Reading mutations in a minibinder against a PEP-CTERM protein

The target is a PEP-CTERM protein-sorting domain-containing protein from Verrucomicrobiota, and its sequence here may represent just one domain. The site consists of several strands and nearby loops, where acidic and small polar side chains surround a few hydrophobic ones. The binder is a helical protein of 83 residues. All structures and outcomes below are computed, and none has been checked by experiment.

Target sequence: MKFLFSSICMLSLLASQWSLGALWQSGHGDIGIGFDGTDWDPHFHFHEEEGEHEGEEHKDDDDHEGEDDHDHDHDHDHEGDNHPIIDGEEATEEEYEIDALTLLVSGGRLPGAGVADSGAADIYVLAQDESLAVAQGTPWVGIAVEEIAPGLLLNDLVTLSLVDVSGPGVYSLWTTDSFGGDSVLMSSALGSDAPDSVALPLEPGHYHFNMGFSEEGIYDVTFNSSGTTVDGVETGTDFTVSFNVVPEPSSVLLLALGAFATLRRRRV

Starting binder: MKFLERLSEDQKRRLRELLDVADAATGGRRNLKRAPLYIAVRKLRKTQAEADEYHRVMREAKARGGSEDEQFNALKRQIRAAQ

Predicted complex (target, then binder):
Amino acid sequence: MKFLFSSICMLSLLASQWSLGALWQSGHGDIGIGFDGTDWDPHFHFHEEEGEHEGEEHKDDDDHEGEDDHDHDHDHDHEGDNHPIIDGEEATEEEYEIDALTLLVSGGRLPGAGVADSGAADIYVLAQDESLAVAQGTPWVGIAVEEIAPGLLLNDLVTLSLVDVSGPGVYSLWTTDSFGGDSVLMSSALGSDAPDSVALPLEPGHYHFNMGFSEEGIYDVTFNSSGTTVDGVETGTDFTVSFNVVPEPSSVLLLALGAFATLRRRRV
Amino acid sequence: MKFLERLSEDQKRRLRELLDVADAATGGRRNLKRAPLYIAVRKLRKTQAEADEYHRVMREAKARGGSEDEQFNALKRQIRAAQ
């Protein structure tokens, strides 16, 4: 009974792999950090802009002169929004548990995208810039604290810290300013001088960063969100976000097609 | 964890201090007080093999008990054993 095959251990390993199964492949969403005054609630949050509020901005009071008078940016503009895709389909929920999704990083290595302490010169990136994320077909990932009511936390401030990274390479997080200057905030690289911490005020409460990965494979990145309540109580929680860094599918497909063509030739 | 065996006496003392703070925490402060210990342990690992061993131990502990407390207790036992 105590031999090497504890069926429970084998099932735990398999369940671990299957819990990575739901993939956030592309589109805009957030790592949302909630706090109700006592308990923290890290989760994934997706804005379904049902928005077109449909309801009703179809008020046809538009004696619309001039092109810009069509300022009820009509409903149709929202259809071009960067909708989240999970397992090949638009997300069906607005919120998912933080362990329910894995972020797919499938845009390939970006030449020269490496920054200080990113672990390589050519790295995989989830981009801060939406246009780049859309062009790569990768998630545009925000970190959001705006769900937290003002006045619960001293200074209305959340601190996000990098606790640990489990993965085959270096995880990094940085911002790029409008002049192209990079500020590295987190890195798992050996000897990194990154602070491994970032301040997230509730205003504006929604932030985008570049996230970098130096190697292909599965990364589990553990953060801590923390703050001090207005009553002086220090509080915080850890949470883990999973990433699956893969080569571009077209490169794999081209290799497979090449192998198939070579095998076909053998019959000649 | 083999990397704990190669630590200097100063490194062992620092881990013991961080562990004592983390172990004394109760209720909702536990995750907050454990994070500095986890960060320090991360910075002491020098190779991928050391990181892989650490993460295997932590993953197995979570699977056994289903909670972060089991991970903390596993790390505590490893640190105490290496002192």

The binder initially meets the target mainly through its third and fourth helices. Its Asn31, Leu32 and Lys33 lie along the target strand running from Glu234 to Asp238, while its Tyr38, Ile39 and Arg42 gather around target Val163. Each design is made from, and compared with, the reference, meaning the best sequence so far.

Q: What does A35F/Y38L/Q48T do to the starting binder?

A: It brings a large predicted loss. In the reference, binder Ala35 rests against target Asn224, Tyr38 covers target Val163, and Gln48 hydrogen bonds to the backbone of target Gly167. The mutant cannot be placed reliably, so its contacts are unknown. Phenylalanine may crowd the alanine's space, while leucine and threonine may fall short of their partners, but these effects cannot be separated.

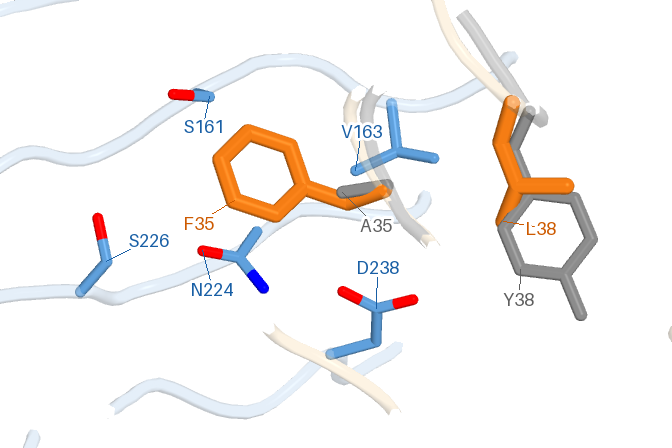
A35F and Y38L near target Val163 and Asn224, with old side chains in gray, new ones in orange and target residues in blue. In every panel, a dashed line is a polar contact in that particular model; the discussion ignores those that don't recur across predictions.

Q: How does L32P/K62R/A63G compare?

A: The predicted effect is negative. Binder Leu32 lies against target Glu234 and Thr235, whereas proline touches Thr235 and Gly236. Binder Lys33 gains packing against Glu234, but farther along the helix Ile39 loses target Val163, and Arg42 stops packing against Val163 and Asp164. Positions 62 and 63 have no lasting target contact. Proline and glycine both tend to weaken helices, so either could have disturbed the fit.

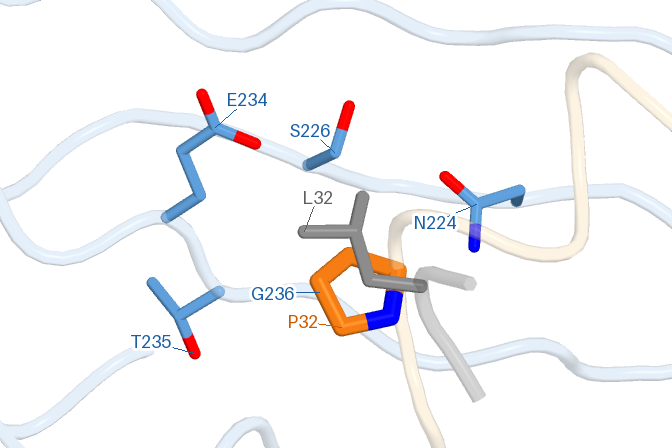
L32P beside target Glu234, Thr235 and Gly236.

Q: What follows from N31R/Y38R/A81E?

A: This design is computed to be unfavorable. Binder Asn31 hydrogen bonds to and rests on target Thr237; arginine instead reaches Asp238 and bonds to its backbone. Binder Arg38 still touches target Val163, Leu32 adds contact with Gly236, and position 81 stays off the interface. A charged arginine may be a poorer cover for valine than an aromatic ring, though the shift at position 31 could matter as much.

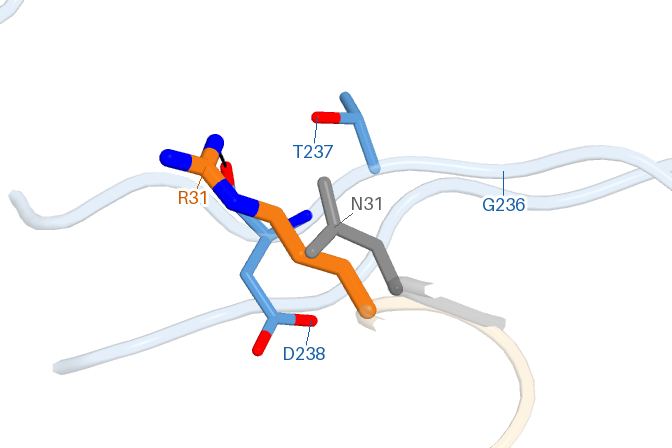
N31R beside target Gly236, Thr237 and Asp238.

Q: And V21A/K33I/V41I?

A: The result is a predicted gain, and this design becomes the reference. Binder Lys33 gives up its salt bridge to target Glu234, and none of the new side chains holds a steady target contact. Binder Leu32 extends its packing to target Gly236. The mutations may help the helix settle against the strand, but the firmer lesson is that the salt bridge is dispensable in this combination.

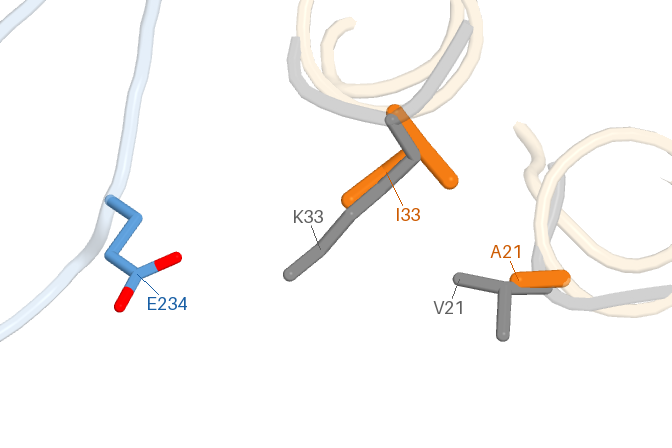
K33I and V21A, with target Glu234.

Q: What happens with R29K/R42Y/H55N?

A: The predicted effect is strongly negative. In the reference, binder Arg29 hydrogen bonds to the backbone of target Glu234. Binder Arg42 bonds to the backbone of target Leu162 and Val163, packs along that strand and forms a salt bridge with Asp196. Binder His55 bonds to target Asp164 and the Val165 backbone while touching Ser166. No dependable binding arrangement emerges for the mutant. Tyrosine lacks arginine's charge and multiple hydrogen bond donors, a plausible cause, although all three mutations alter contacting residues.

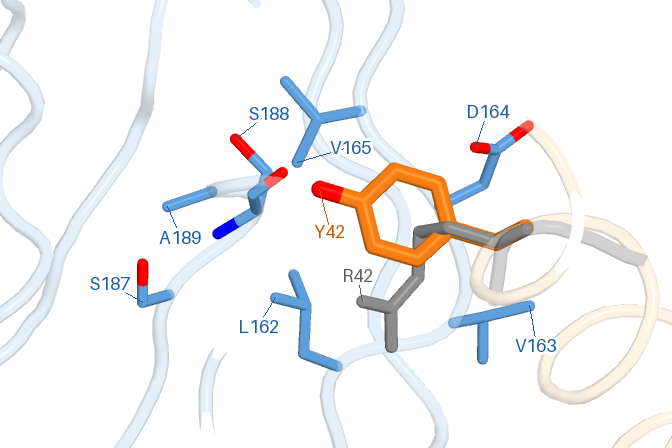
R42Y overlaid on the earlier design's pose, near target Leu162, Val163 and Asp164.

Q: How does R29N/R42L/H55N fare?

A: A large predicted loss results, with the binder's position uncertain. Leucine at binder position 42 could offer a hydrophobic surface to target Val163, but its side chain can neither bond to the backbone nor pair with Asp196. The shorter asparagines may also miss the target atoms that binder Arg29 and His55 reach.

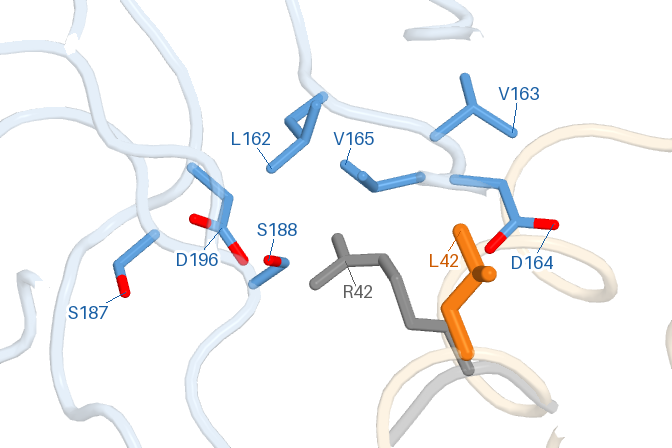
R42L overlaid on the earlier design's pose, near target Val163, Asp164 and Asp196.

Q: What is the effect of A35V/K46R/A82S?

A: It is computed to be highly unfavorable, and the model finds no trustworthy placement. In the reference, binder Ala35 sits against target Asn224, Lys46 only grazes target Leu190, and Ala82 is off the interface. Valine is bulkier than alanine and less suited to a helix. Together with the phenylalanine design, this suggests little room at position 35, though neither mutation is tested alone.

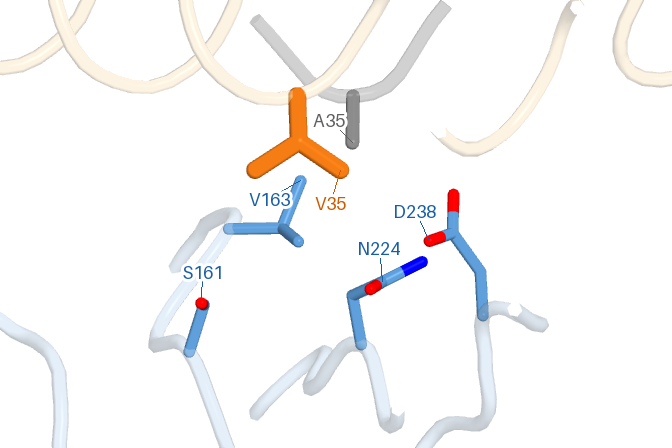
A35V near target Val163 and Asn224.

Q: Where does L32F/K43Y lead?

A: It leads to a predicted loss. Binder Phe32 keeps leucine's contacts with target Glu234 and Thr235 but exchanges Gly236 for Ser226. Binder Tyr43 hydrogen bonds to target Asp196, where lysine forms a salt bridge. Binder Arg29 also trades its backbone bond to Glu234 for a salt bridge. A neutral partner may suit Asp196 less well, and leucine may fit the strand better than either phenylalanine or proline.

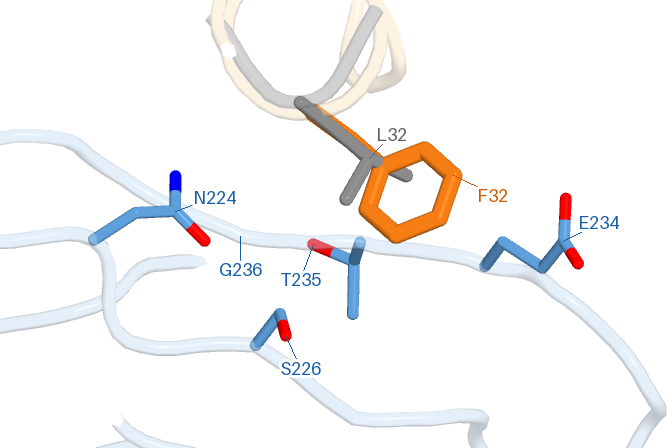
L32F among target Ser226, Glu234, Thr235 and Gly236.

Q: What does R29L/R42Y do?

A: The predicted effect is severely negative, leaving no reliable picture of the complex. Binder Leu29 cannot reproduce arginine's side-chain bond to the target Glu234 backbone, and Tyr42 cannot form the salt bridge to target Asp196. Binder His55 is unchanged, so keeping it is not enough. Position 29 has changed alongside position 42 every time so far, leaving their contributions entangled.

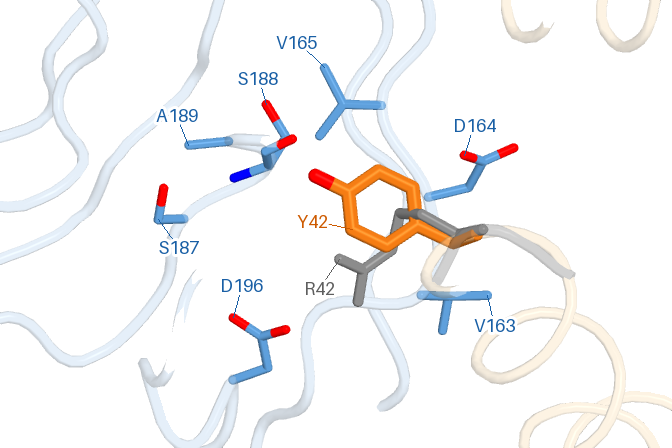
R42Y overlaid on the earlier design's pose, near target Val163, Asp164 and Asp196.

Q: What about R30Q/Q78R?

A: This pair is computed to be favorable and is carried into the new reference. Neither binder position contacts the target steadily, before or after. The mutations move a positive charge from the third helix to the fifth, but the contacts do not explain the gain.

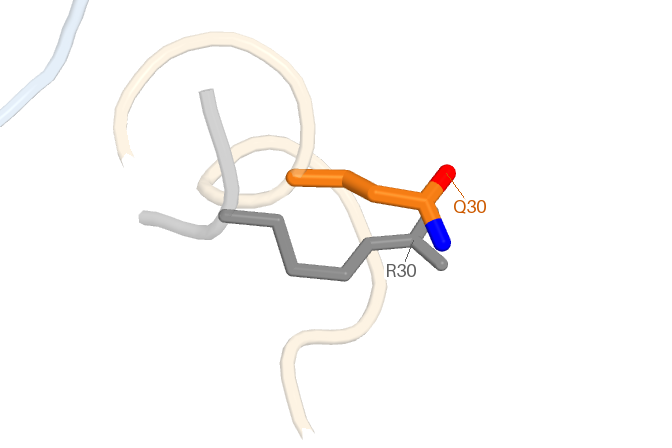
R30Q, with no target residue close enough to be drawn.

Q: How does R59W/A63G turn out?

A: The outcome is a predicted loss. Binder Arg59 brushes target Ser166, whereas tryptophan finds no steady partner. Position 63 makes no lasting contact either way. Both designs containing A63G fall behind, consistent with glycine loosening the fourth helix, but losing the polar side chain near Ser166 could also contribute.

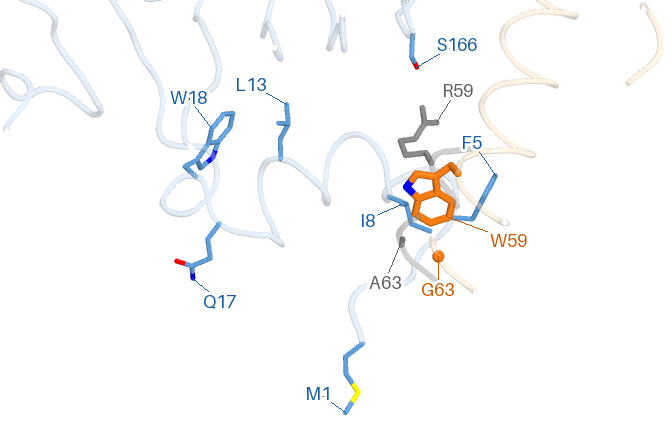
R59W and A63G, with target residues including Phe5, Trp18 and Ser166.

Q: What comes of E9P/P36D/Q83A?

A: A large predicted gain makes this the reference. None of these binder positions has a steady target contact, yet the interface shifts. Binder Gly28 forms a backbone-to-backbone hydrogen bond with target Gly236, and Asn31 also bonds to the Gly236 backbone. Asn31 stops packing on target Thr237, and binder Gln48 loses its bond to Gly167. Removing proline from the third helix may let it sit better against the strand, although no design isolates P36D.

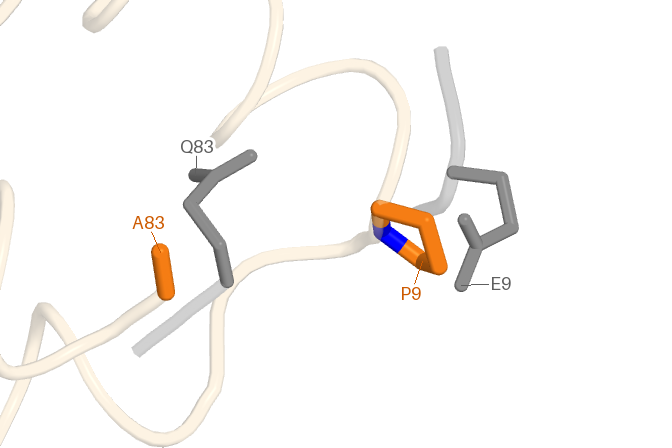
E9P and Q83A, with no target residue close enough to be drawn.

Q: What is the result of R42K/H55Y?

A: The design is computed to be strongly unfavorable. Binder Lys42 retains packing against target Val163 and Asp164 and the salt bridge to Asp196, but loses the backbone bonds to Leu162 and Val163. Binder Tyr55 keeps the bonds to target Asp164 and Val165 while losing contact with Ser166. Positive charge alone therefore seems insufficient at position 42. Arginine's broad guanidinium group offers a bonding pattern that lysine, leucine and tyrosine all lack, though H55Y may share responsibility.

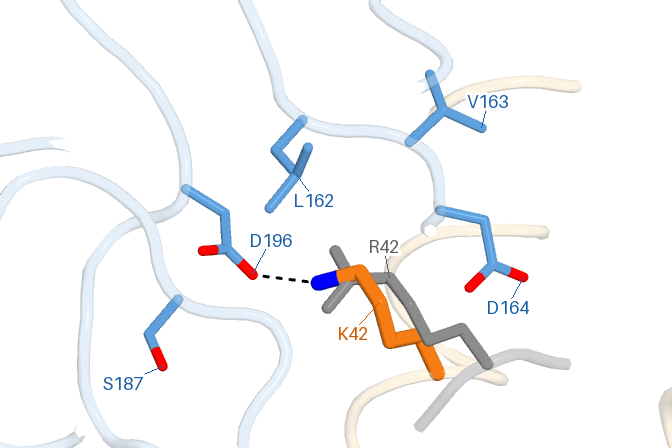
R42K beside target Leu162, Val163, Asp164 and Asp196.

Q: How does G28K/R29Q/N31H perform?

A: Its predicted effect is negative. Binder Lys28 reaches target Asp39 and forms a salt bridge, but glycine's backbone bond to target Gly236 disappears. Binder His31 merely skims Gly236, where asparagine makes a hydrogen bond. Position 29 has only a marginal contact with target Glu234 in both designs. The new salt bridge apparently does not repay the lost bonds along the strand.

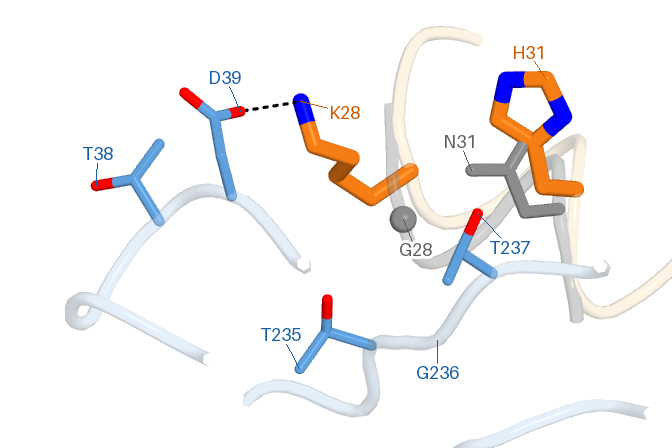
G28K and N31H near target Asp39, Gly236 and Thr237.

The best design overall is the one produced by E9P/P36D/Q83A, which also carries V21A/K33I/V41I and R30Q/Q78R. It shows a large predicted gain over the start, and its interface is modelled with confidence.

Final binder: MKFLERLSPDQKRRLRELLDAADAATGGRQNLIRADLYIAIRKLRKTQAEADEYHRVMREAKARGGSEDEQFNALKRRIRAAA

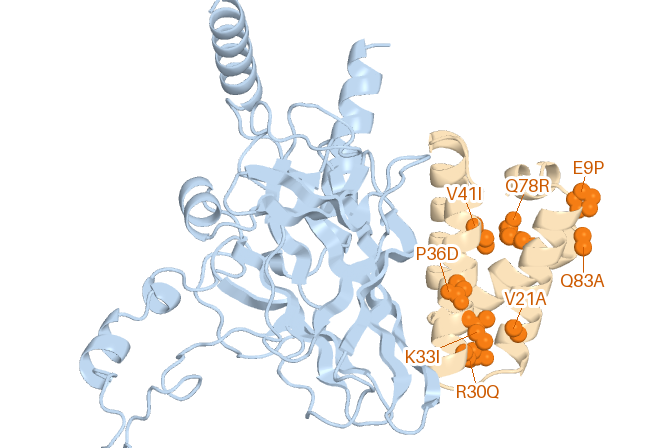
The final complex, with the target in pale blue, the binder in pale orange and side chains that differ from the start as orange spheres.

The predictions favor a binder that bonds to the target's exposed strand backbone and meets its aspartates with positive charge. Binder Arg42 does both, linking target Leu162, Val163 and Asp196. Binder Lys43 and Arg45 pair with target Asp196 and Asp164 respectively, while His55 and Arg59 supply polar contacts from Asp164 to Ser166. Binder Tyr38 and Ile39 provide hydrophobic cover for target Val163, and a small Ala35 fits against Asn224. Along target Glu234 to Gly236, the favored binder residues are Leu32 for packing and Gly28 and Asn31 for bonds to the Gly236 backbone.

The predictions argue against replacing binder Arg42, enlarging Ala35, putting proline or phenylalanine at position 32, placing glycine at position 63, or trading backbone bonds for a peripheral salt bridge. Because the mutations come in groups, each caution is an inference. Positions off the interface also deserve attention, since none of the retained mutations introduces a side chain in steady contact with the target.